Biochemist: The target is a bacterial Bro-N domain-containing protein.

Target sequence: MSNLKAKEYRRFEDIKYIRKDGSEYWSARELADILDYSQWRNFEKVIDRAMIACENSGHEVTYDFADLSKIVEAGATRKSIKDYELTRYACYLIVQNGDPRKEVIALGQTYFAIQTYRQEIADHFNQLDEDRRRLGLWRH

Starting minibinder: SIEEMKEMVLSEFDSMSALFEKAKSEGKLTDELYEKFDEFLDATEYLDEKLAHMEHGDHPDLDFDAAYNRMKELFAEFQAILNQ

The predicted pose of the binder on its target:
């Protein structure tokens, strides 16, 4: 058996999507699979707890947990299944509310915390670059 | 044990995160502090990756004590810059 922890750390990055505006999101269905939830209803309970935590923190729940309906083919029929487009913050709250005995939950907590900080660092230096460009125009 | 090493890395990461958040709330973060924090995050990811490989049965060329002391060194450097 390959090392599950190294495998799962990489897979969080592999299932990240980037929108045109540069924002990130994760699919709840894909995240459930990586976090080893074989039953969607069990993962939905984790999402529900994370949504409560999101609301209590003053964040807009429908932004961080954007509803998404997927159309899938099931034999000769099409059916709609529930999913979410999750922000980085939503994923963080989800892993905080997951089963702490799952090693993949602990890996997710560290991964999403570090990714959040790397974005904050990048945002800081992007603002400095804009300031320096404005000053550069004045020097001309 | 690998488990103990992971707990040490996580504990150090939590301590640094708390210090970073406190400095941010007090308006004390500077370019130099952000750069030091980024170095600390790199050291954290390095250890997480290597410890995961060790659990896989790989034998990476890892000196855990040296790498962990690097994390602690970066933490102390962050504190020193913050207290200037």

Structural biologist: All structures and outcomes here are computed, and none is confirmed by experiment.

Biochemist: What does isoleucine in place of Asp48 do in the binder's second helix?

Structural biologist: Computed binding goes up sharply. Aspartate only grazes target Thr110, whereas isoleucine, in a shifted pose, nestles against target Phe12, Leu107 and Thr110. That largely nonpolar patch probably suits a hydrocarbon better than a charge. This mutant becomes the parent.

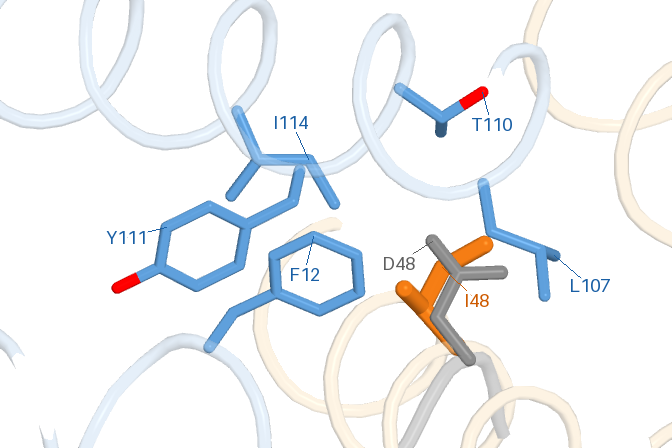
Isoleucine (new, orange) in place of Asp48 (old, gray), near target Phe12, Leu107 and Thr110 (blue). Throughout, dashed lines are the polar contacts of just the one model drawn; the text counts only contacts that most of the models share.

Biochemist: How about tyrosine in place of Lys24, aspartate in place of Tyr34 and tryptophan in place of Asp38?

Structural biologist: The mutant badly underperforms the parent in silico and has no reliable pose. In the parent, Lys24 forms a salt bridge with target Glu120, Tyr34 lies against target Ile121, His124 and Phe125, and Asp38 touches that same isoleucine. Putting a charge at 34 may be costly, but no mutation is isolated.

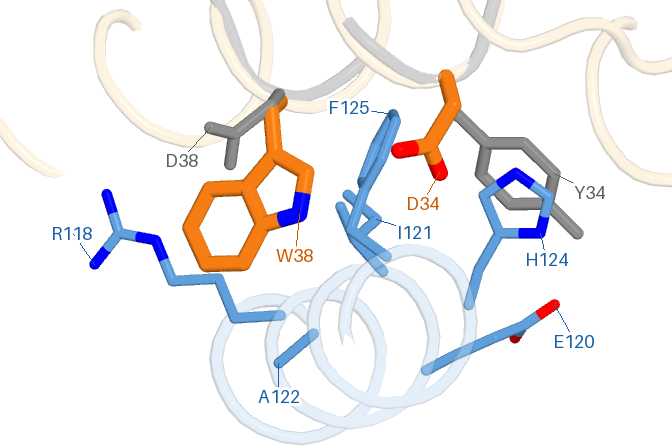
Aspartate in place of Tyr34 and tryptophan in place of Asp38, overlaid on the parent's pose near target Ile121, His124 and Phe125.

Biochemist: And alanine in place of Ser17, valine in place of Tyr34 and arginine in place of Ala52?

Structural biologist: Computed binding goes down. Alanine still meets target Tyr117, and arginine reaches new target partners, including Tyr9 and Val104. Valine keeps target Ile121 but loses His124 and Phe125, which may outweigh those gains, though the effects cannot be separated.

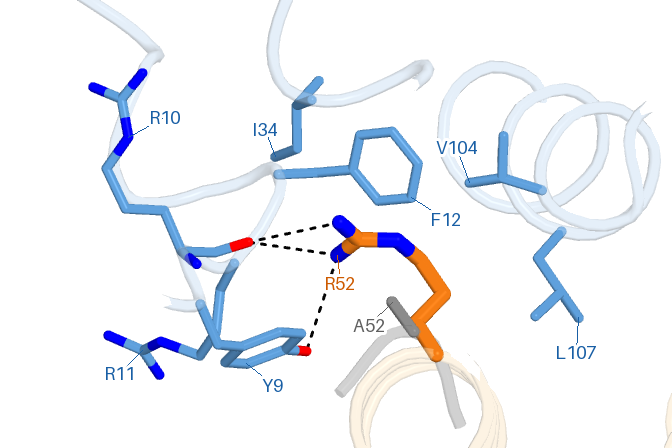
Arginine in place of Ala52, near target Tyr9, Phe12 and Val104.

Biochemist: What happens with leucine in place of Glu49?

Structural biologist: Computed binding goes down steeply. From the second helix, the glutamate hydrogen-bonds to the target backbone at Arg11, Phe12 and Glu13. Leucine's side chain cannot make those bonds, and its new contact with target Tyr111 is apparently poor compensation.

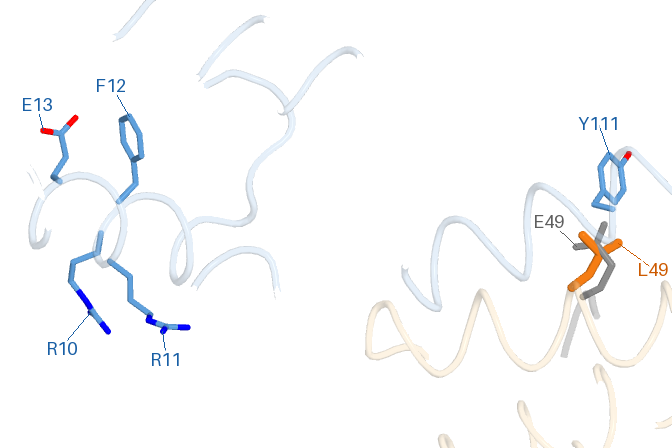
Leucine in place of Glu49, with target Arg10 through Glu13 and Tyr111.

Biochemist: What about lysine in place of Glu45, one helical turn earlier?

Structural biologist: It underperforms heavily in silico, with no dependable pose. The parent's glutamate makes a salt bridge to target Arg118 and a hydrogen bond to target Gln115. Reversing the charge probably turns attraction to the arginine into repulsion.

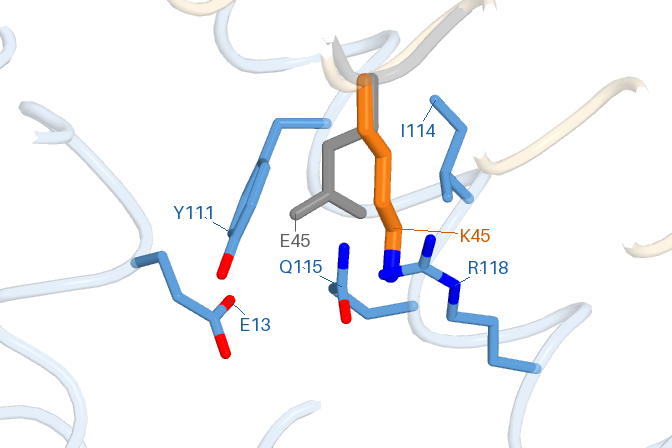
Lysine in place of Glu45, overlaid on the parent's pose near target Gln115 and Arg118.

Biochemist: Suppose the binder has phenylalanine in place of Ser17, glutamine in place of Leu41 and tyrosine in place of Glu49?

Structural biologist: Computed binding goes far down, and the mutant's placement is uncertain. The parent's Ser17 and Leu41 both touch target Tyr117, where added bulk or polarity might fit poorly. Tyrosine also removes the carboxylate that holds the target backbone. Any of these could contribute.

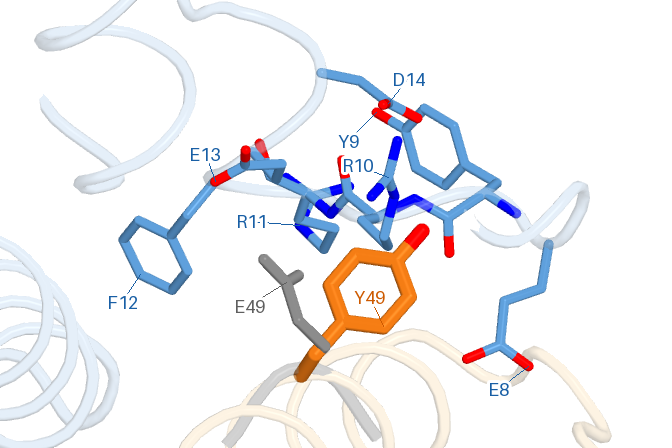
Tyrosine in place of Glu49, overlaid on the parent's pose near target Arg10 through Glu13.

Biochemist: How does leucine in place of Phe13 fare, in the first helix?

Structural biologist: It underperforms in silico by a wide margin. The phenylalanine spans target Thr110, Ala113, Ile114 and Tyr117; leucine retains only Ile114, and the pose moves. Being hydrophobic seems insufficient here without the ring's breadth.

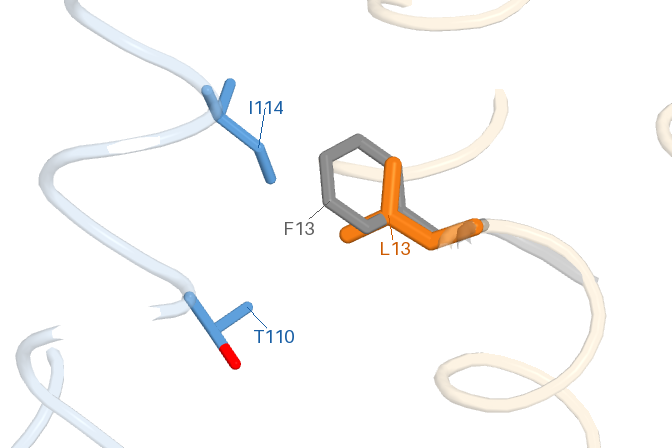
Leucine in place of Phe13, beside target Thr110 and Ile114.

Biochemist: What of valine in place of Leu10, glutamine in place of Glu35 and glutamate in place of Asp38?

Structural biologist: Computed binding goes down a long way. Valine gives up leucine's contact with target Ala106 and only brushes Leu107 and Thr110, while the other two positions keep target Phe125 and Ile121. Binder Lys6 and Glu49 each lose a hydrogen bond to the target backbone, but the contacts do not clearly explain so large a drop.

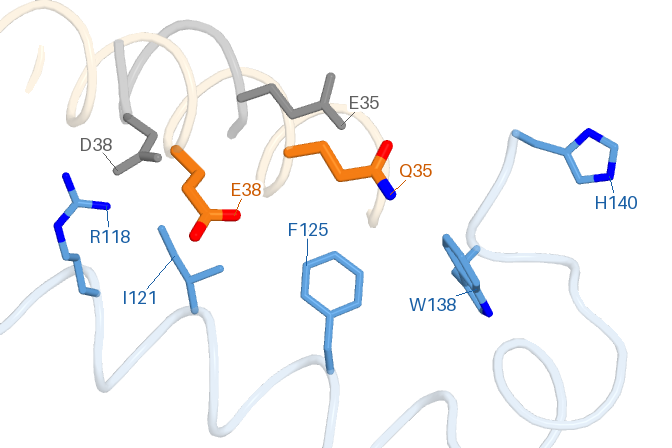
Glutamate in place of Asp38 and glutamine in place of Glu35, near target Arg118, Ile121 and Phe125.

Biochemist: And methionine in place of Lys24?

Structural biologist: This mutant underperforms in silico. Methionine still reaches target Glu120 from the first helix, but the salt bridge is gone and the pose shifts. The lysine's charge therefore seems to matter beyond its length.

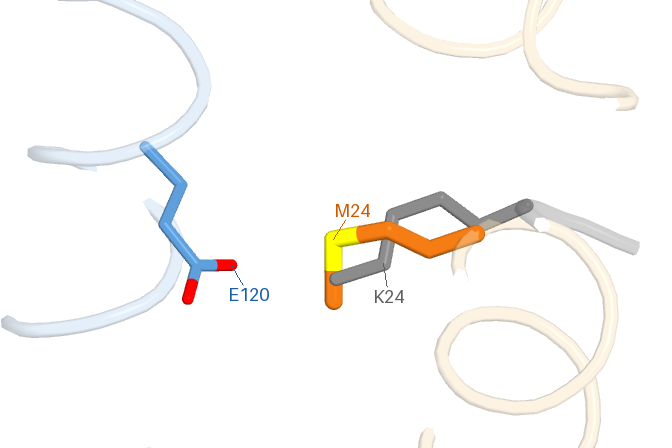
Methionine in place of Lys24, beside target Glu120.

Biochemist: What does lysine in place of Leu51 do?

Structural biologist: Computed binding goes down. Late in the second helix, leucine rests against target Leu107, while lysine finds no stable partner and the binder repositions. Losing that nonpolar contact is a plausible cause.

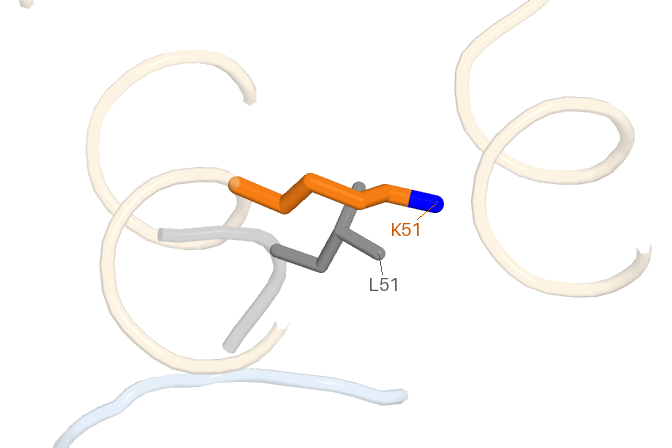
Lysine in place of Leu51, with no target residue near enough to draw.

Biochemist: How about aspartate in place of Glu45?

Structural biologist: In silico it underperforms severely, leaving no trustworthy pose. Aspartate keeps the charge but is one methylene shorter, so it may not reach target Gln115 and Arg118. Together with the lysine mutant, this suggests that binder position 45 needs both negative charge and reach.

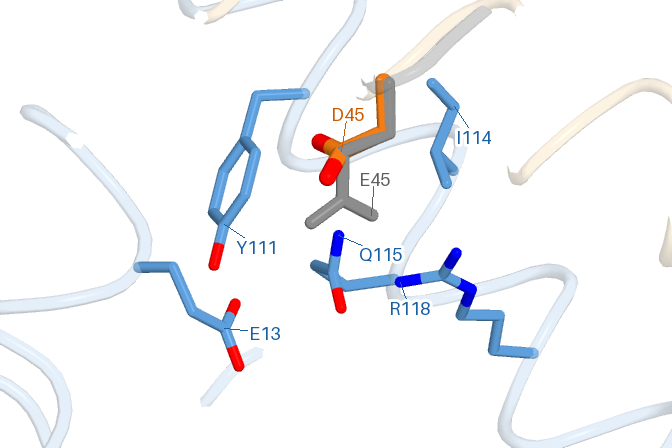
Aspartate in place of Glu45, overlaid on the parent's pose near target Gln115 and Arg118.

Biochemist: What follows from glycine in place of Ala52, with aspartate in place of both His53 and His56?

Structural biologist: Computed binding goes down. In the parent, all three touch target Arg11, and His53 hydrogen-bonds to the backbone of target Tyr9. In the altered pose those contacts disappear, although binder Asp56 gains a salt bridge with target Lys7. Glycine may also loosen the helix, but each mutation's share is unknown.

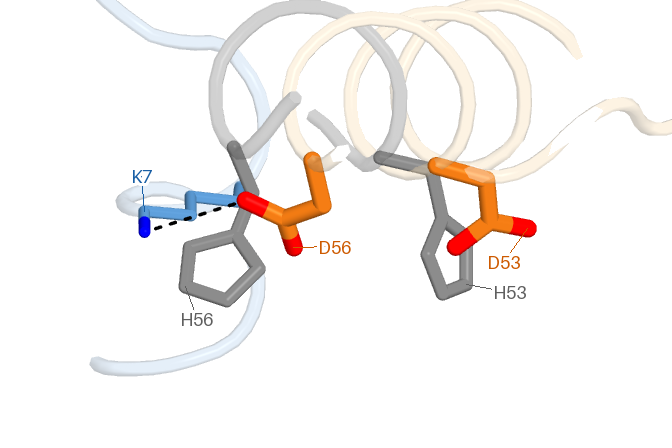
Aspartate in place of His56 and His53, with target Lys7.

Biochemist: And tyrosine in place of Glu35, valine in place of Phe37 and tryptophan in place of Glu49?

Structural biologist: The combination greatly underperforms in silico and cannot be placed reliably. The parent's Glu35 touches target Phe125, and its Phe37 covers target Tyr117 and Ile121. Valine may leave a gap there, and the hydrogen bonds from binder Glu49 are presumably lost too.

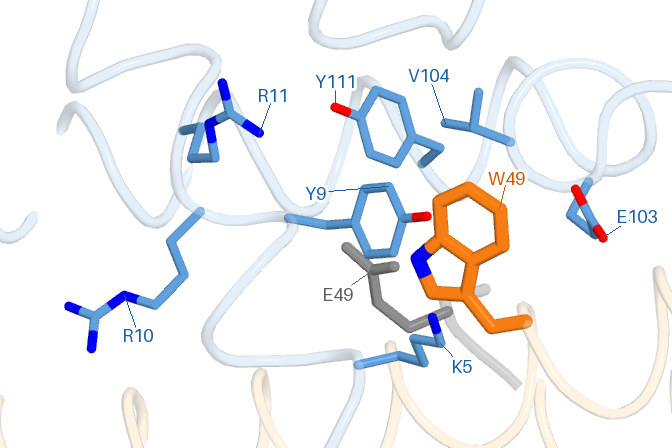
Tryptophan in place of Glu49, near target Tyr9, Arg10 and Tyr111.

Biochemist: What about glutamine in place of Ile48?

Structural biologist: Computed binding goes down sharply. Isoleucine's fit against target Phe12, Leu107 and Thr110 gives way to glancing contact with Tyr9 and Thr110 as the pose changes. Neutral glutamine and charged aspartate both fare poorly, so the preference appears to be for a nonpolar side chain.

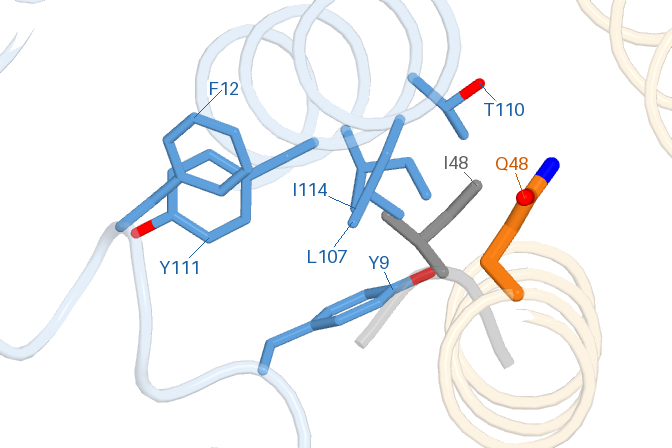
Glutamine in place of Ile48, near target Tyr9, Phe12, Leu107 and Thr110.

Biochemist: How does glutamate in place of His53 compare?

Structural biologist: It underperforms the parent in silico. Histidine lies against target Tyr9 and Arg11 and bonds to the Tyr9 backbone. Glutamate merely skims target Arg10 and Arg11, forming no salt bridge despite their opposite charge.

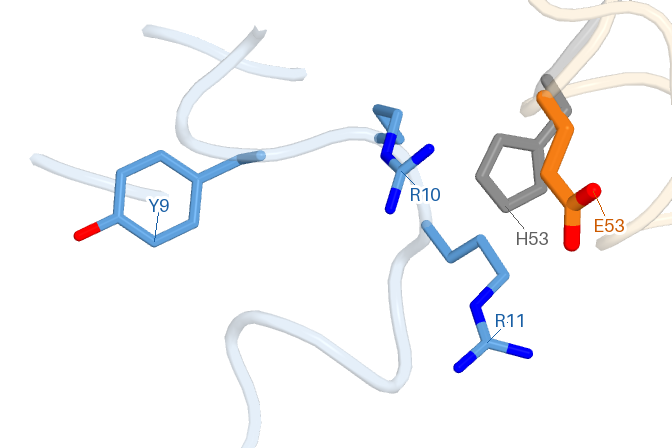
Glutamate in place of His53, near target Tyr9, Arg10 and Arg11.

Biochemist: And leucine in place of Lys6, serine in place of Asp31 and alanine in place of His53?

Structural biologist: This mutant outperforms the parent in silico, and all three mutations are kept. Early in the first helix, lysine touches target Leu107 and bonds to the backbone of target Glu103. Leucine, in a shifted pose, keeps Leu107 and adds target Leu4, Lys5 and Ala6. Serine preserves aspartate's contacts with target His124 and Phe125, while alanine has no lasting partner. Leucine's broader packing may drive the gain, but no mutant tests it alone.

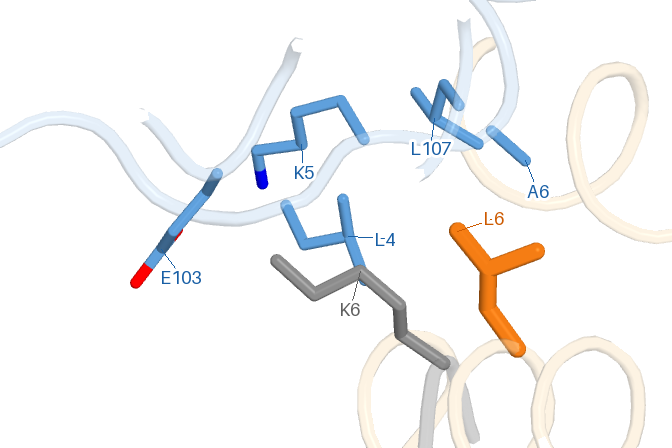
Leucine in place of Lys6, near target Leu4, Lys5, Ala6 and Leu107.

Biochemist: Which design ranks best overall?

Structural biologist: That one, with Leu6, Ser31, Ile48 and Ala53. It far outperforms the starting binder in silico.

Its sequence: SIEEMLEMVLSEFDSMSALFEKAKSEGKLTSELYEKFDEFLDATEYLIEKLAAMEHGDHPDLDFDAAYNRMKELFAEFQAILNQ

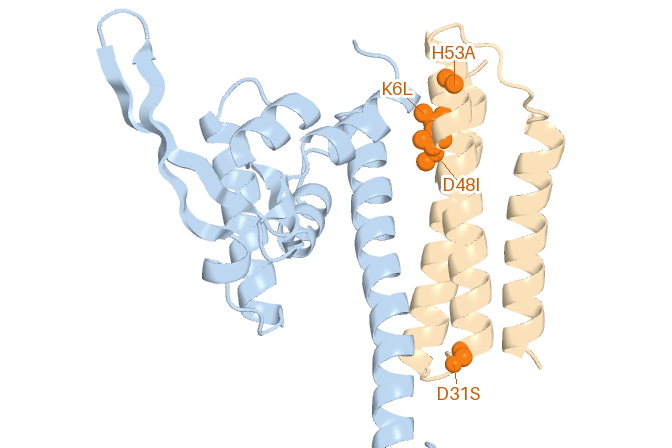
The final complex, with the target pale blue, the binder pale orange and side chains that differ from the start as orange spheres.

Biochemist: So what does this target want from a binder?

Structural biologist: The predictions favor a nonpolar face along the target's helical stretch from Leu107 to Phe125. On the binder, that means a broad ring at 13 and hydrophobic side chains at 48 and 51, although in the final pose Ile48 meets target Tyr9 and Leu51 makes no steady contact. Leucine at 6 and aromatics at 34 and 37 also look useful, but that evidence comes from combined mutations.

Among polar binder residues, the predictions favor Glu45 for target Arg118, Lys24 for target Glu120, and Glu49, whose bonds to the target backbone belong to the earlier parent's pose. They argue against shortening or reversing the acid at 45, removing the charge at 24 or 49, shrinking the side chain at 13, and making 48 or 51 polar.